# Side-chain swaps in an antibody Fv against a CooT family nickel-binding protein

The binder, an antibody Fv, covered a surface of strands and adjoining loops where many glutamates lie among a few lysines and hydrophobic side chains. The target was a CooT family nickel-binding protein from Chloroflexota, possibly a single domain of it. All structures and outcomes here were computed, and none was measured in an experiment.

Target sequence: MCIATVYVDEAGRMERVMQDVISVESENYGILLTTILGEEKLLEGKIKDIDFLKHSVIVEKDTSNK

Starting design: VH: QVQLVQSGAEVKKPGSSVKVSCKASGGTSSNLYISWVRQAPGQGLEWMGWISIGDGDTNYAQKFQGRVIITADESSNTAYMELNSLKSEDTAVYYCAKEREVISLLRGISRFYLINIWGQGTMVTVSS VL: DIVLTQTPLSLPVSLGDQASISCRSSQSLLGSDGNTYLHWYLQKPGQSPKLLIYKVSYRSSGVPDRFSGSGSGTDFTLKISRVEAEDLGVYFCSQTYPGSPITFGAGTKLELK

Co-folded model of the target and the binder:
Amino acid sequence: MCIATVYVDEAGRMERVMQDVISVESENYGILLTTILGEEKLLEGKIKDIDFLKHSVIVEKDTSNK
Amino acid sequence: QVQLVQSGAEVKKPGSSVKVSCKASGGTSSNLYISWVRQAPGQGLEWMGWISIGDGDTNYAQKFQGRVIITADESSNTAYMELNSLKSEDTAVYYCAKEREVISLLRGISRFYLINIWGQGTMVTVSS
Amino acid sequence: DIVLTQTPLSLPVSLGDQASISCRSSQSLLGSDGNTYLHWYLQKPGQSPKLLIYKVSYRSSGVPDRFSGSGSGTDFTLKISRVEAEDLGVYFCSQTYPGSPITFGAGTKLELK
């Protein structure tokens, strides 16, 4: 069972970085992602797009934070 | 949020062994990375090694190679650190610590680990 | 192993002072990915260490902005703009340079005069 898959958009190239994500939380310098198995990862970027039909979240570099 | 709960304090004689447990609770997974770090009284922090609970891979600091055994029980989300041939110099508080994976987008995609949650510590006293 | 040298080892202050703590690495902590793998922890008396700053200057969640980190390569500084009582304790720098074992500085004790 997969809730969401997270991709990074790097200059038009999509790369999958995390599967089975059930929660997303704001952090100081990115988003904290939690999998269905309880694994946590800090992704240093911002959400660009969410596709509910494909169960995907697209993240990109946050250029507003230096 | 993950919490790390360690086994209680121990008093040991020189030459014996100690095995300290570290149970992860509160949303733990099979890919949990646990480091062991000790602190002698009034001293700094000394990294001993780490284990991936899910696959059992370990890495040991050279100083402890051959004396420390780090193991895990995935079914209970518990890591163990066993230190053999104890000496008085091994008197210390032993911490387990969880590493969080960070995915950086600075230059492409890169990944690294960072200790972010520490157990309460287990005092091990070695005296005759 | 990468050696981290902290100075001073003891830093007496009055509340409200600015404090500055130095950490020098035996080699560059700049990775090929552009990240610099130098972190700061605070250990308050009787407590476990807690992450304060990671990657030189990134404040961990809940850390007030009176804490700032700076530096590059081998030389790093932690500053506290106005010391409060809750800031007292021992500050450790730590490195996680890829491929090297984790190491810590010896600590800097921030204490009242």

Binder residues are marked HC (heavy chain) or LC (light chain), and unmarked residues belong to the target. Numbering runs sequentially along each chain and follows no antibody scheme.

At the start, CDR-H3 paired backbone to backbone with L42 and E44 and reached across to V8 and V17. CDR-H1 met E39, and CDR-L2 lay against the loop carrying N28 and Y29. Each trial was made from, and compared with, the best design so far.

## Trial 1: HC S29→F + HC L105→D

HC S29, in CDR-H1, grazed L37 and E39, while HC L105, in CDR-H3, packed against V8, L43, E44 and K61. The swaps were predicted to weaken binding greatly and were dropped. The variant could not be placed reliably on the target. Aspartate probably suited this partly hydrophobic, partly acidic site poorly, although the bulky phenylalanine may have contributed.

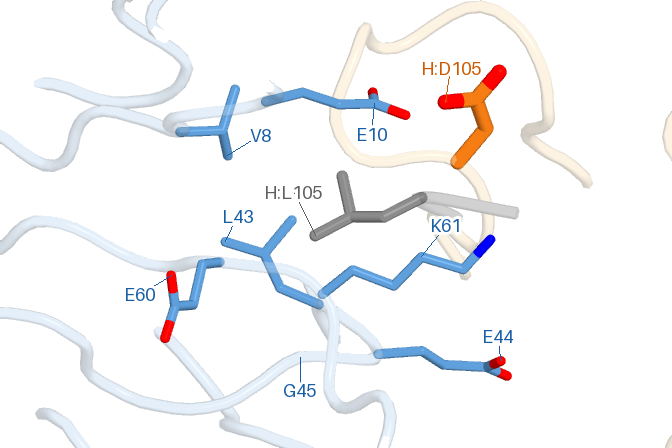
HC L105→D near V8, L43, E44 and K61, with the old side chain gray, the new one orange and target residues blue. Dashes in these pictures mark polar contacts in a single prediction; only those that persist from model to model count as bonds in the text.

## Trial 2: HC L105→I + HC G108→A

Both swaps fell in CDR-H3, where HC L105 rested on V8 and L43 and the backbone of HC G108 hydrogen-bonded to E10. Predicted affinity fell steeply, so neither was kept. No dependable binding geometry emerged. Even these modest changes may have strained the loop, since isoleucine branches nearer the backbone and alanine lacks glycine's flexibility.

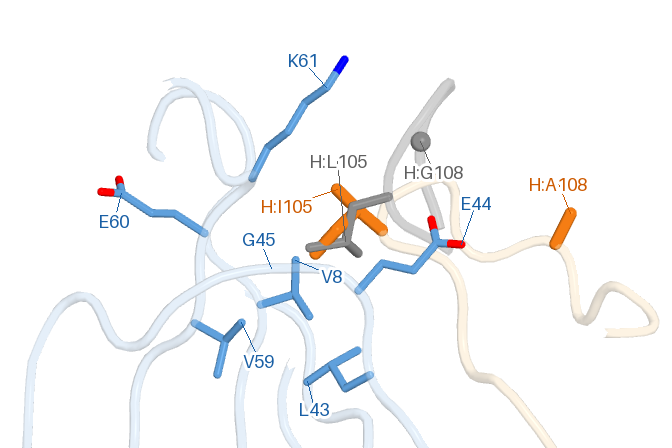
HC L105→I + HC G108→A near V8, L43, E44 and K61.

## Trial 3: HC R100→N + LC Y58→S

HC R100, in CDR-H3, brushed E27, L32, E40 and L42, and LC Y58, in CDR-L2, packed on Y29. The variant was predicted to bind more weakly and was discarded. HC N100 held no steady contact, LC S58 only skimmed Y29 and E44, and HC N31 lost its hydrogen bond to E39. Both replacements were probably too small and polar to pack well.

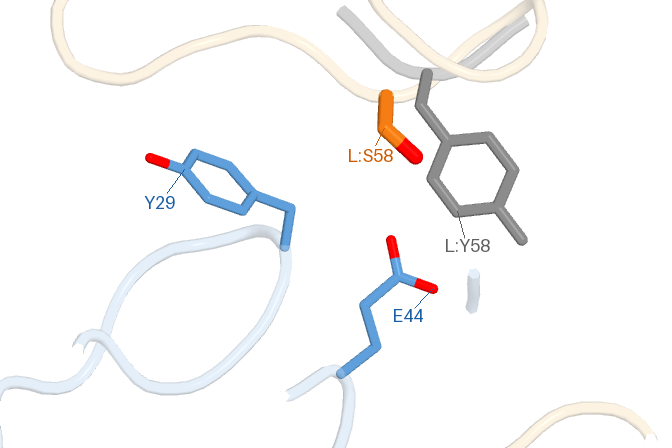
LC Y58→S beside Y29 and E44.

## Trial 4: HC I109→T + LC S61→E

HC I109, in CDR-H3, lay against V8, E15 and V17, and LC S61, in CDR-L2, lightly touched E27. The pair was predicted to be harmless but brought no gain and was not kept. HC T109 traded packing for a hydrogen bond to E15. LC E61 packed on E27 and N28 and bonded to the N28 backbone, gains perhaps offset by repulsion from E27.

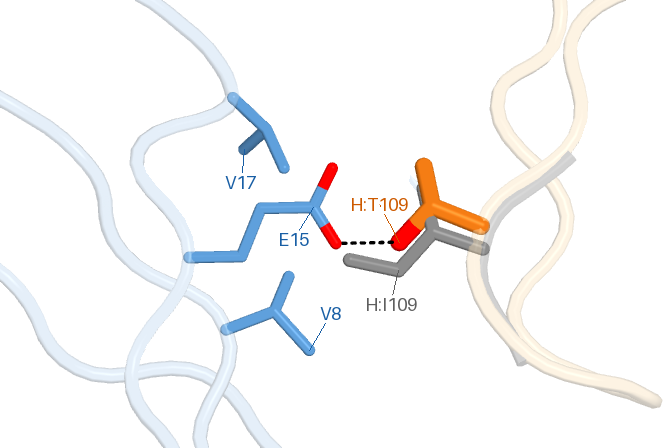
HC I109→T beside V8, E15 and V17.

## Trial 5: HC E101→T + HC G108→L

In CDR-H3, HC E101 formed a salt bridge with K41 and paired with the L42 backbone, despite the like charge of E39 nearby. HC G108 bonded to E10. The swaps were predicted to destabilize the complex severely and were rejected. The binding mode became uncertain. Losing the salt bridge, replacing the flexible glycine, or both could account for this.

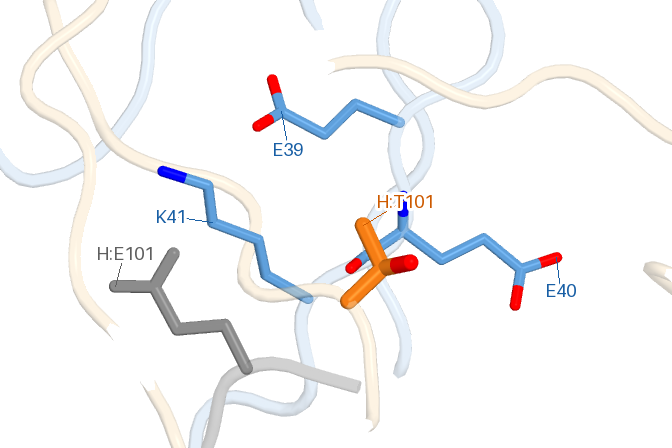
HC E101→T near E39, E40 and K41, with the variant laid onto the earlier design's pose.

## Trial 6: HC G27→T + HC L105→R

HC G27, in CDR-H1, had marginal contact with L37 and G38, and HC L105 sat among V8, L43, E44 and K61. Predicted affinity fell, and the starting design stayed.

HC T27 bonded to the L37 backbone and packed on G38. HC R105 gained a salt bridge with E10 and hydrogen bonds to the backbones of D9, V59 and E60. However, it no longer packed on L43, and HC L106 lost its bond to K61. The added polar contacts apparently did not make up for leucine's fit.

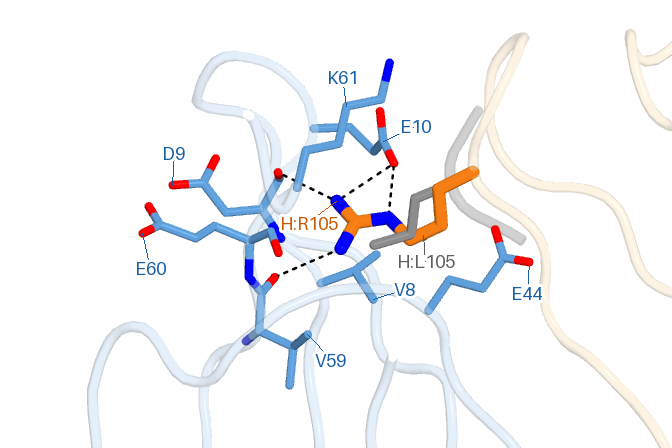
HC L105→R among V8, D9, E10, E44, V59, E60 and K61.

## Trial 7: HC R100→I + HC V102→L

HC R100 touched the target only lightly, around E40 and L42, while HC V102, further along CDR-H3, packed on L42 and E44. Together the swaps were predicted to strengthen binding, and the variant became the best design so far.

HC I100 packed on E40 and K41, HC L102 retained L42 but not E44, and HC K98 gained a salt bridge with E40. Isoleucine may have fitted the aliphatic stems of E40 and K41 better than arginine or asparagine, though its effect was not isolated.

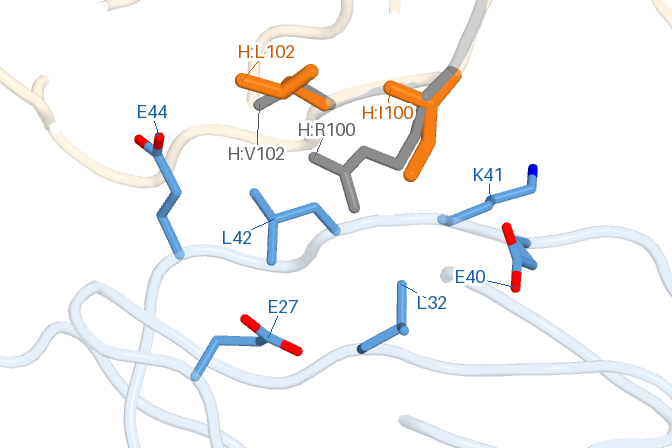
HC R100→I + HC V102→L near E40, K41, L42 and E44.

## Trial 8: LC Y54→D + LC R59→Y

The framework residue LC Y54 grazed Y29, L42 and E44, and LC R59, in CDR-L2, now only brushed N28 and Y29. The pair was predicted to be harmful and was set aside. LC D54 packed on Y29 and hydrogen-bonded to it, and the LC Y59 backbone bonded to N28. Repulsion between the new aspartate and E44 may have outweighed these contacts.

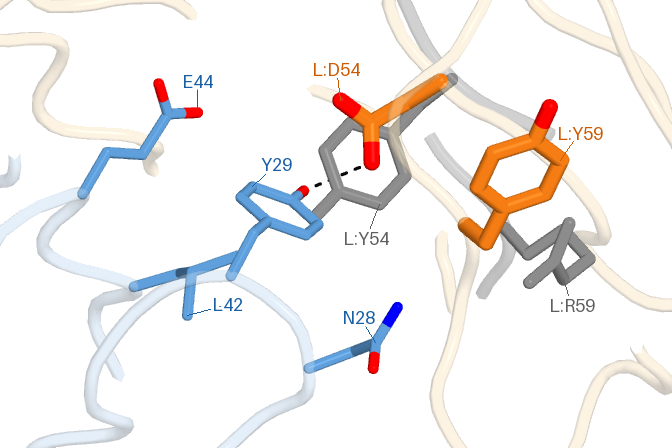
LC Y54→D + LC R59→Y near N28, Y29, L42 and E44.

## Trial 9: HC S104→D + HC L105→A

HC S104, in CDR-H3, made slight contact with E44, next to the site occupied by HC L105. The variant was predicted to bind far more weakly and was not pursued. Its position on the target was unresolved. Alanine probably left the hollow by V8 and L43 unfilled, and aspartate may have repelled E44.

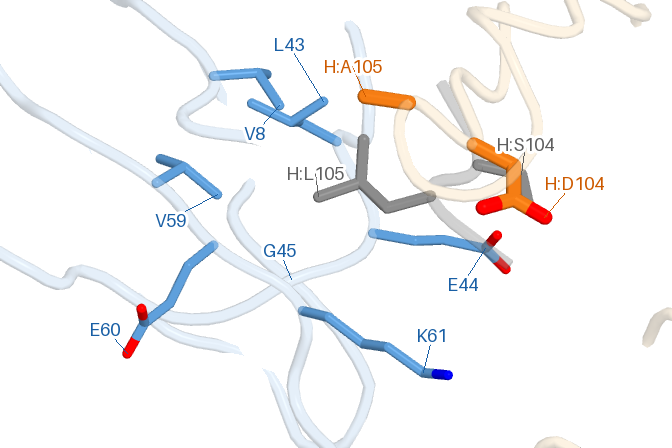
HC S104→D + HC L105→A near V8, L43, E44 and K61.

## Trial 10: HC S30→V + LC Y58→I

HC S30, in CDR-H1, skimmed L37, and LC Y58 rested on Y29. Predicted affinity was essentially unchanged, and the trial 7 design remained. HC V30 packed on L37, LC I58 kept the Y29 contact, and HC S104 gained a hydrogen bond to E44. A sizeable aliphatic side chain seemed able to stand in for the ring against Y29.

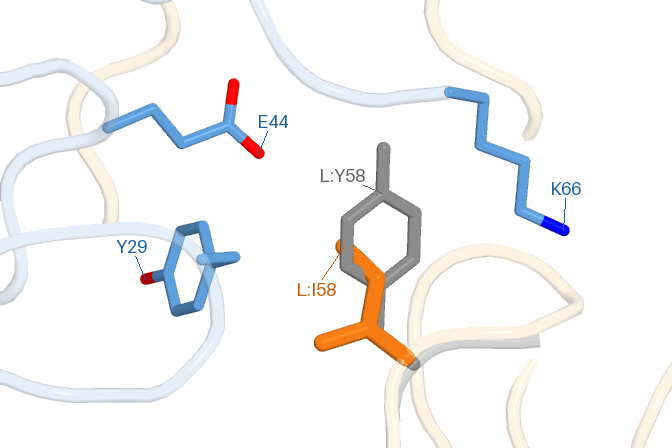
LC Y58→I near Y29, E44 and K66.

## Trial 11: LC Y54→M + LC S60→R

LC Y54 sat loosely by Y29, L42 and E44, and LC S60, in CDR-L2, had no lasting target contact. Predicted affinity rose, and both swaps were carried forward.

LC M54 packed on L42, and LC R60 formed a salt bridge with E27. HC I100 shifted from K41 to L42, and HC L102 and HC I103 reached Y29, although the salt bridge from HC K98 to E40 was lost. A flexible, nonpolar methionine beside L42 and a positive charge facing E27 could each have helped.

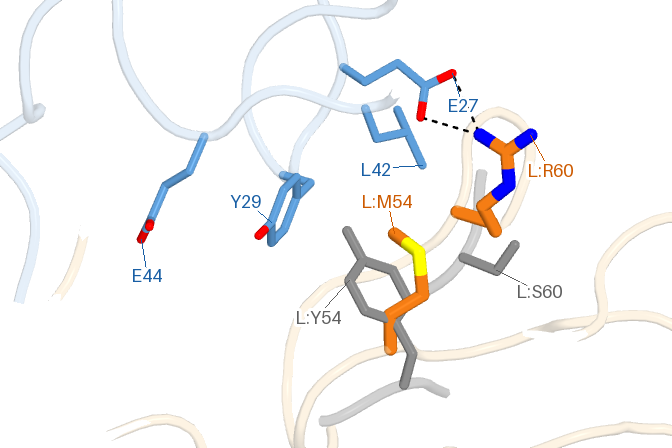
LC Y54→M + LC S60→R near E27, Y29, L42 and E44.

## Trial 12: HC L102→F + LC Y58→F

HC L102 packed on Y29 and L42, and LC Y58 also met Y29. The swaps were predicted to leave binding about the same and were not adopted. Both phenylalanines kept those contacts, and HC F102 added E44. Elsewhere, LC K55 gained a salt bridge with E44, while backbone bonds to Y29 and E10 disappeared. The tyrosine hydroxyl appeared dispensable.

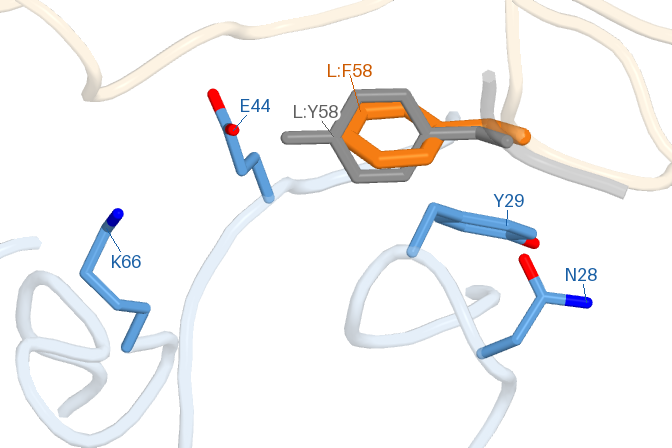
LC Y58→F near N28, Y29 and E44.

## Trial 13: HC I109→E + LC R60→F

HC I109 packed on V8 and E15, and LC R60 held the salt bridge with E27. The pair was predicted to be very harmful, so the trial 11 design stood. HC E109 only grazed E10 and V17, LC F60 made no steady contact, and backbone bonds to E10, N28 and Y29 were lost. Both the broken salt bridge and a negative charge among glutamates, where neutral threonine had been tolerated, were plausible causes.

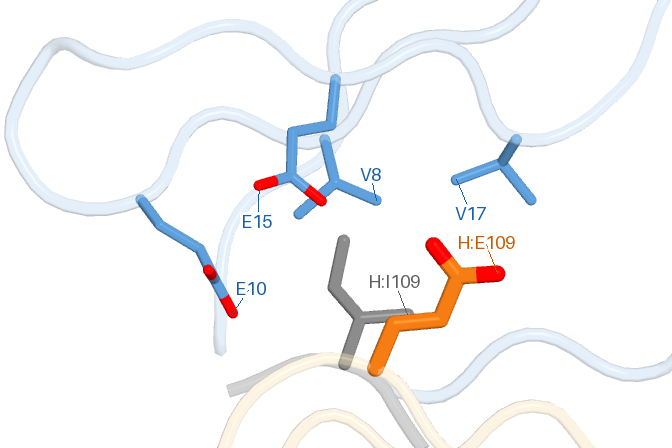
HC I109→E near V8, E10, E15 and V17.

## Trial 14: HC L102→V + LC K55→M

HC L102 lay against Y29 and L42, and LC K55, in CDR-L2, packed on Y29. The swaps, one restoring the original valine, were predicted to stabilize the complex, making this the best design so far.

HC V102 kept both contacts, while LC M55 only brushed Y29. HC I100 regained K41 and the LC S61 backbone bonded to E27, but HC I103 lost its bond to Y29. These small shifts did not clearly explain the gain.

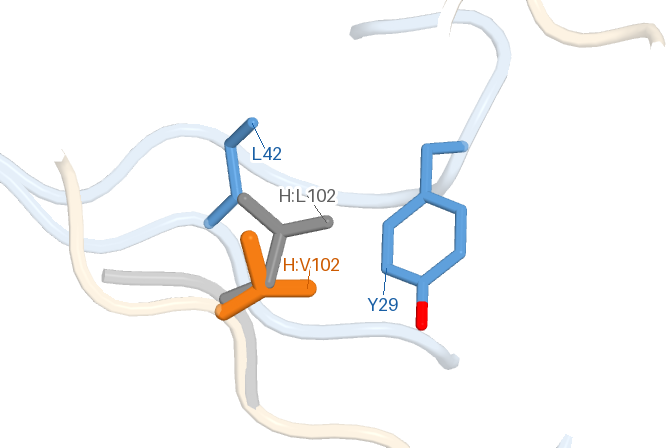
HC L102→V beside Y29 and L42.

## Trial 15: HC L106→F + LC N35→H

HC L106, in CDR-H3, bonded through its backbone to E44 and K61, and LC N35, in CDR-L1, had no steady contact. The variant was predicted to bind more weakly and was dropped. HC F106 kept both bonds, and LC H35 packed on and hydrogen-bonded to Y29. However, HC T28 lost its backbone pairing with L37 and LC S61 its bond to E27, suggesting a slight shift of the Fv.

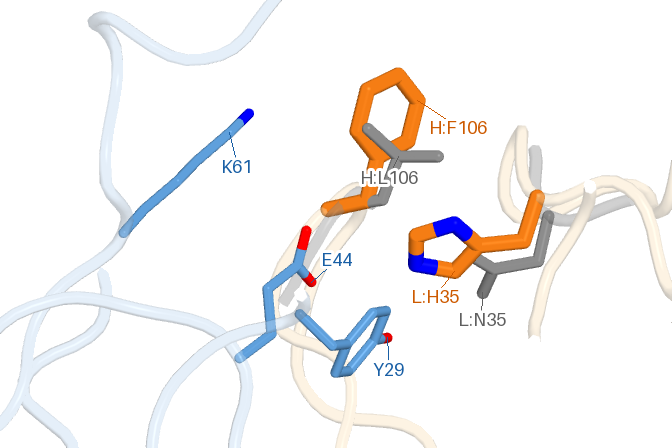
HC L106→F + LC N35→H near Y29, E44 and K61.

## Trial 16: HC S52→P + LC T96→N

Neither HC S52, in CDR-H2, nor LC T96, in CDR-L3, touched the target consistently. The swaps were predicted to be neutral and were not retained. The new residues also stayed clear of the target, which probably explained the lack of effect.

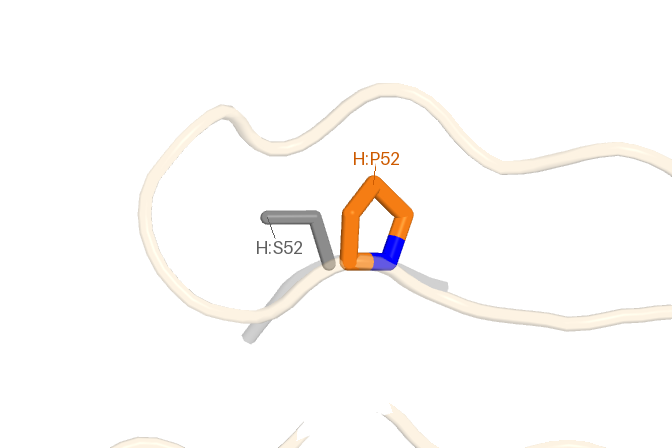
HC S52→P, with no target residue close enough to be drawn.

## Trial 17: HC R111→H + LC T96→N

HC R111, in CDR-H3, formed a salt bridge with E15 but lay near the like-charged K41, while LC T96 was off the interface. Predicted affinity held level, and the swaps were not kept. Neither new residue made steady contact. Losing the attraction to E15 may have been balanced by relief from K41.

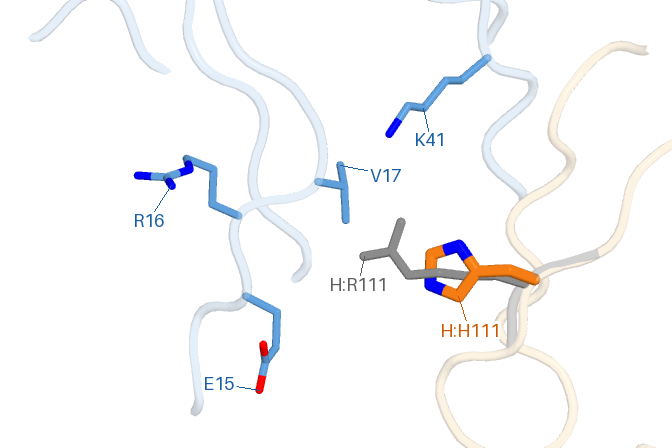
HC R111→H near E15, R16, V17 and K41.

## The final design

The best design overall came from trial 14 and carried HC R100→I + LC Y54→M + LC K55→M + LC S60→R. It was predicted to bind far more tightly than the starting design, with a confidently modelled interface.

Final sequence: VH: QVQLVQSGAEVKKPGSSVKVSCKASGGTSSNLYISWVRQAPGQGLEWMGWISIGDGDTNYAQKFQGRVIITADESSNTAYMELNSLKSEDTAVYYCAKEIEVISLLRGISRFYLINIWGQGTMVTVSS VL: DIVLTQTPLSLPVSLGDQASISCRSSQSLLGSDGNTYLHWYLQKPGQSPKLLIMMVSYRRSGVPDRFSGSGSGTDFTLKISRVEAEDLGVYFCSQTYPGSPITFGAGTKLELK

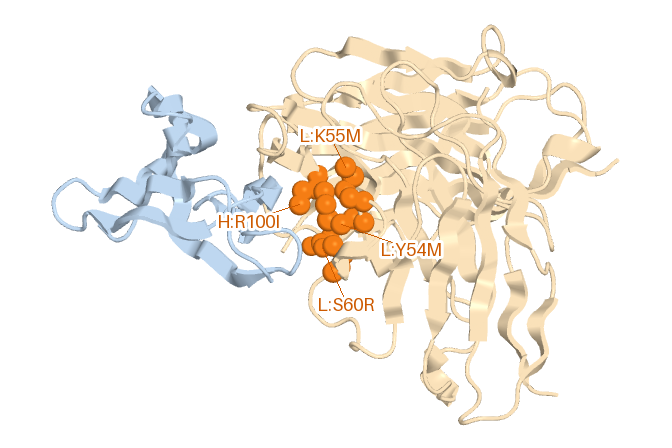
The whole final complex, with the target pale blue, the binder pale orange and side chains that differ from the start as orange spheres.

## What this target wants from a binder

The predictions favored a CDR-H3 that pairs with the backbone of L42 and E44 through HC E101 and HC I103, with the glutamate bridging to K41. Around this core they favored nonpolar packing: isoleucine at HC 100 over E40, K41 and L42, valine at HC 102 against Y29 and L42, leucine at HC 105 on V8 and L43, and an uncharged residue at HC 109. On the light chain they favored methionine at LC 54 and LC 55, a sizeable hydrophobic residue at LC 58 against Y29, and arginine at LC 60 facing E27.

The predictions argued against replacing HC L105 or HC G108, shrinking HC 100 or LC 58 to small polar residues, and adding acidic side chains near E10, E15 or E44. Extra hydrogen bonds alone did not ensure a predicted gain. Because swaps always came in pairs, each single-position preference remains an inference.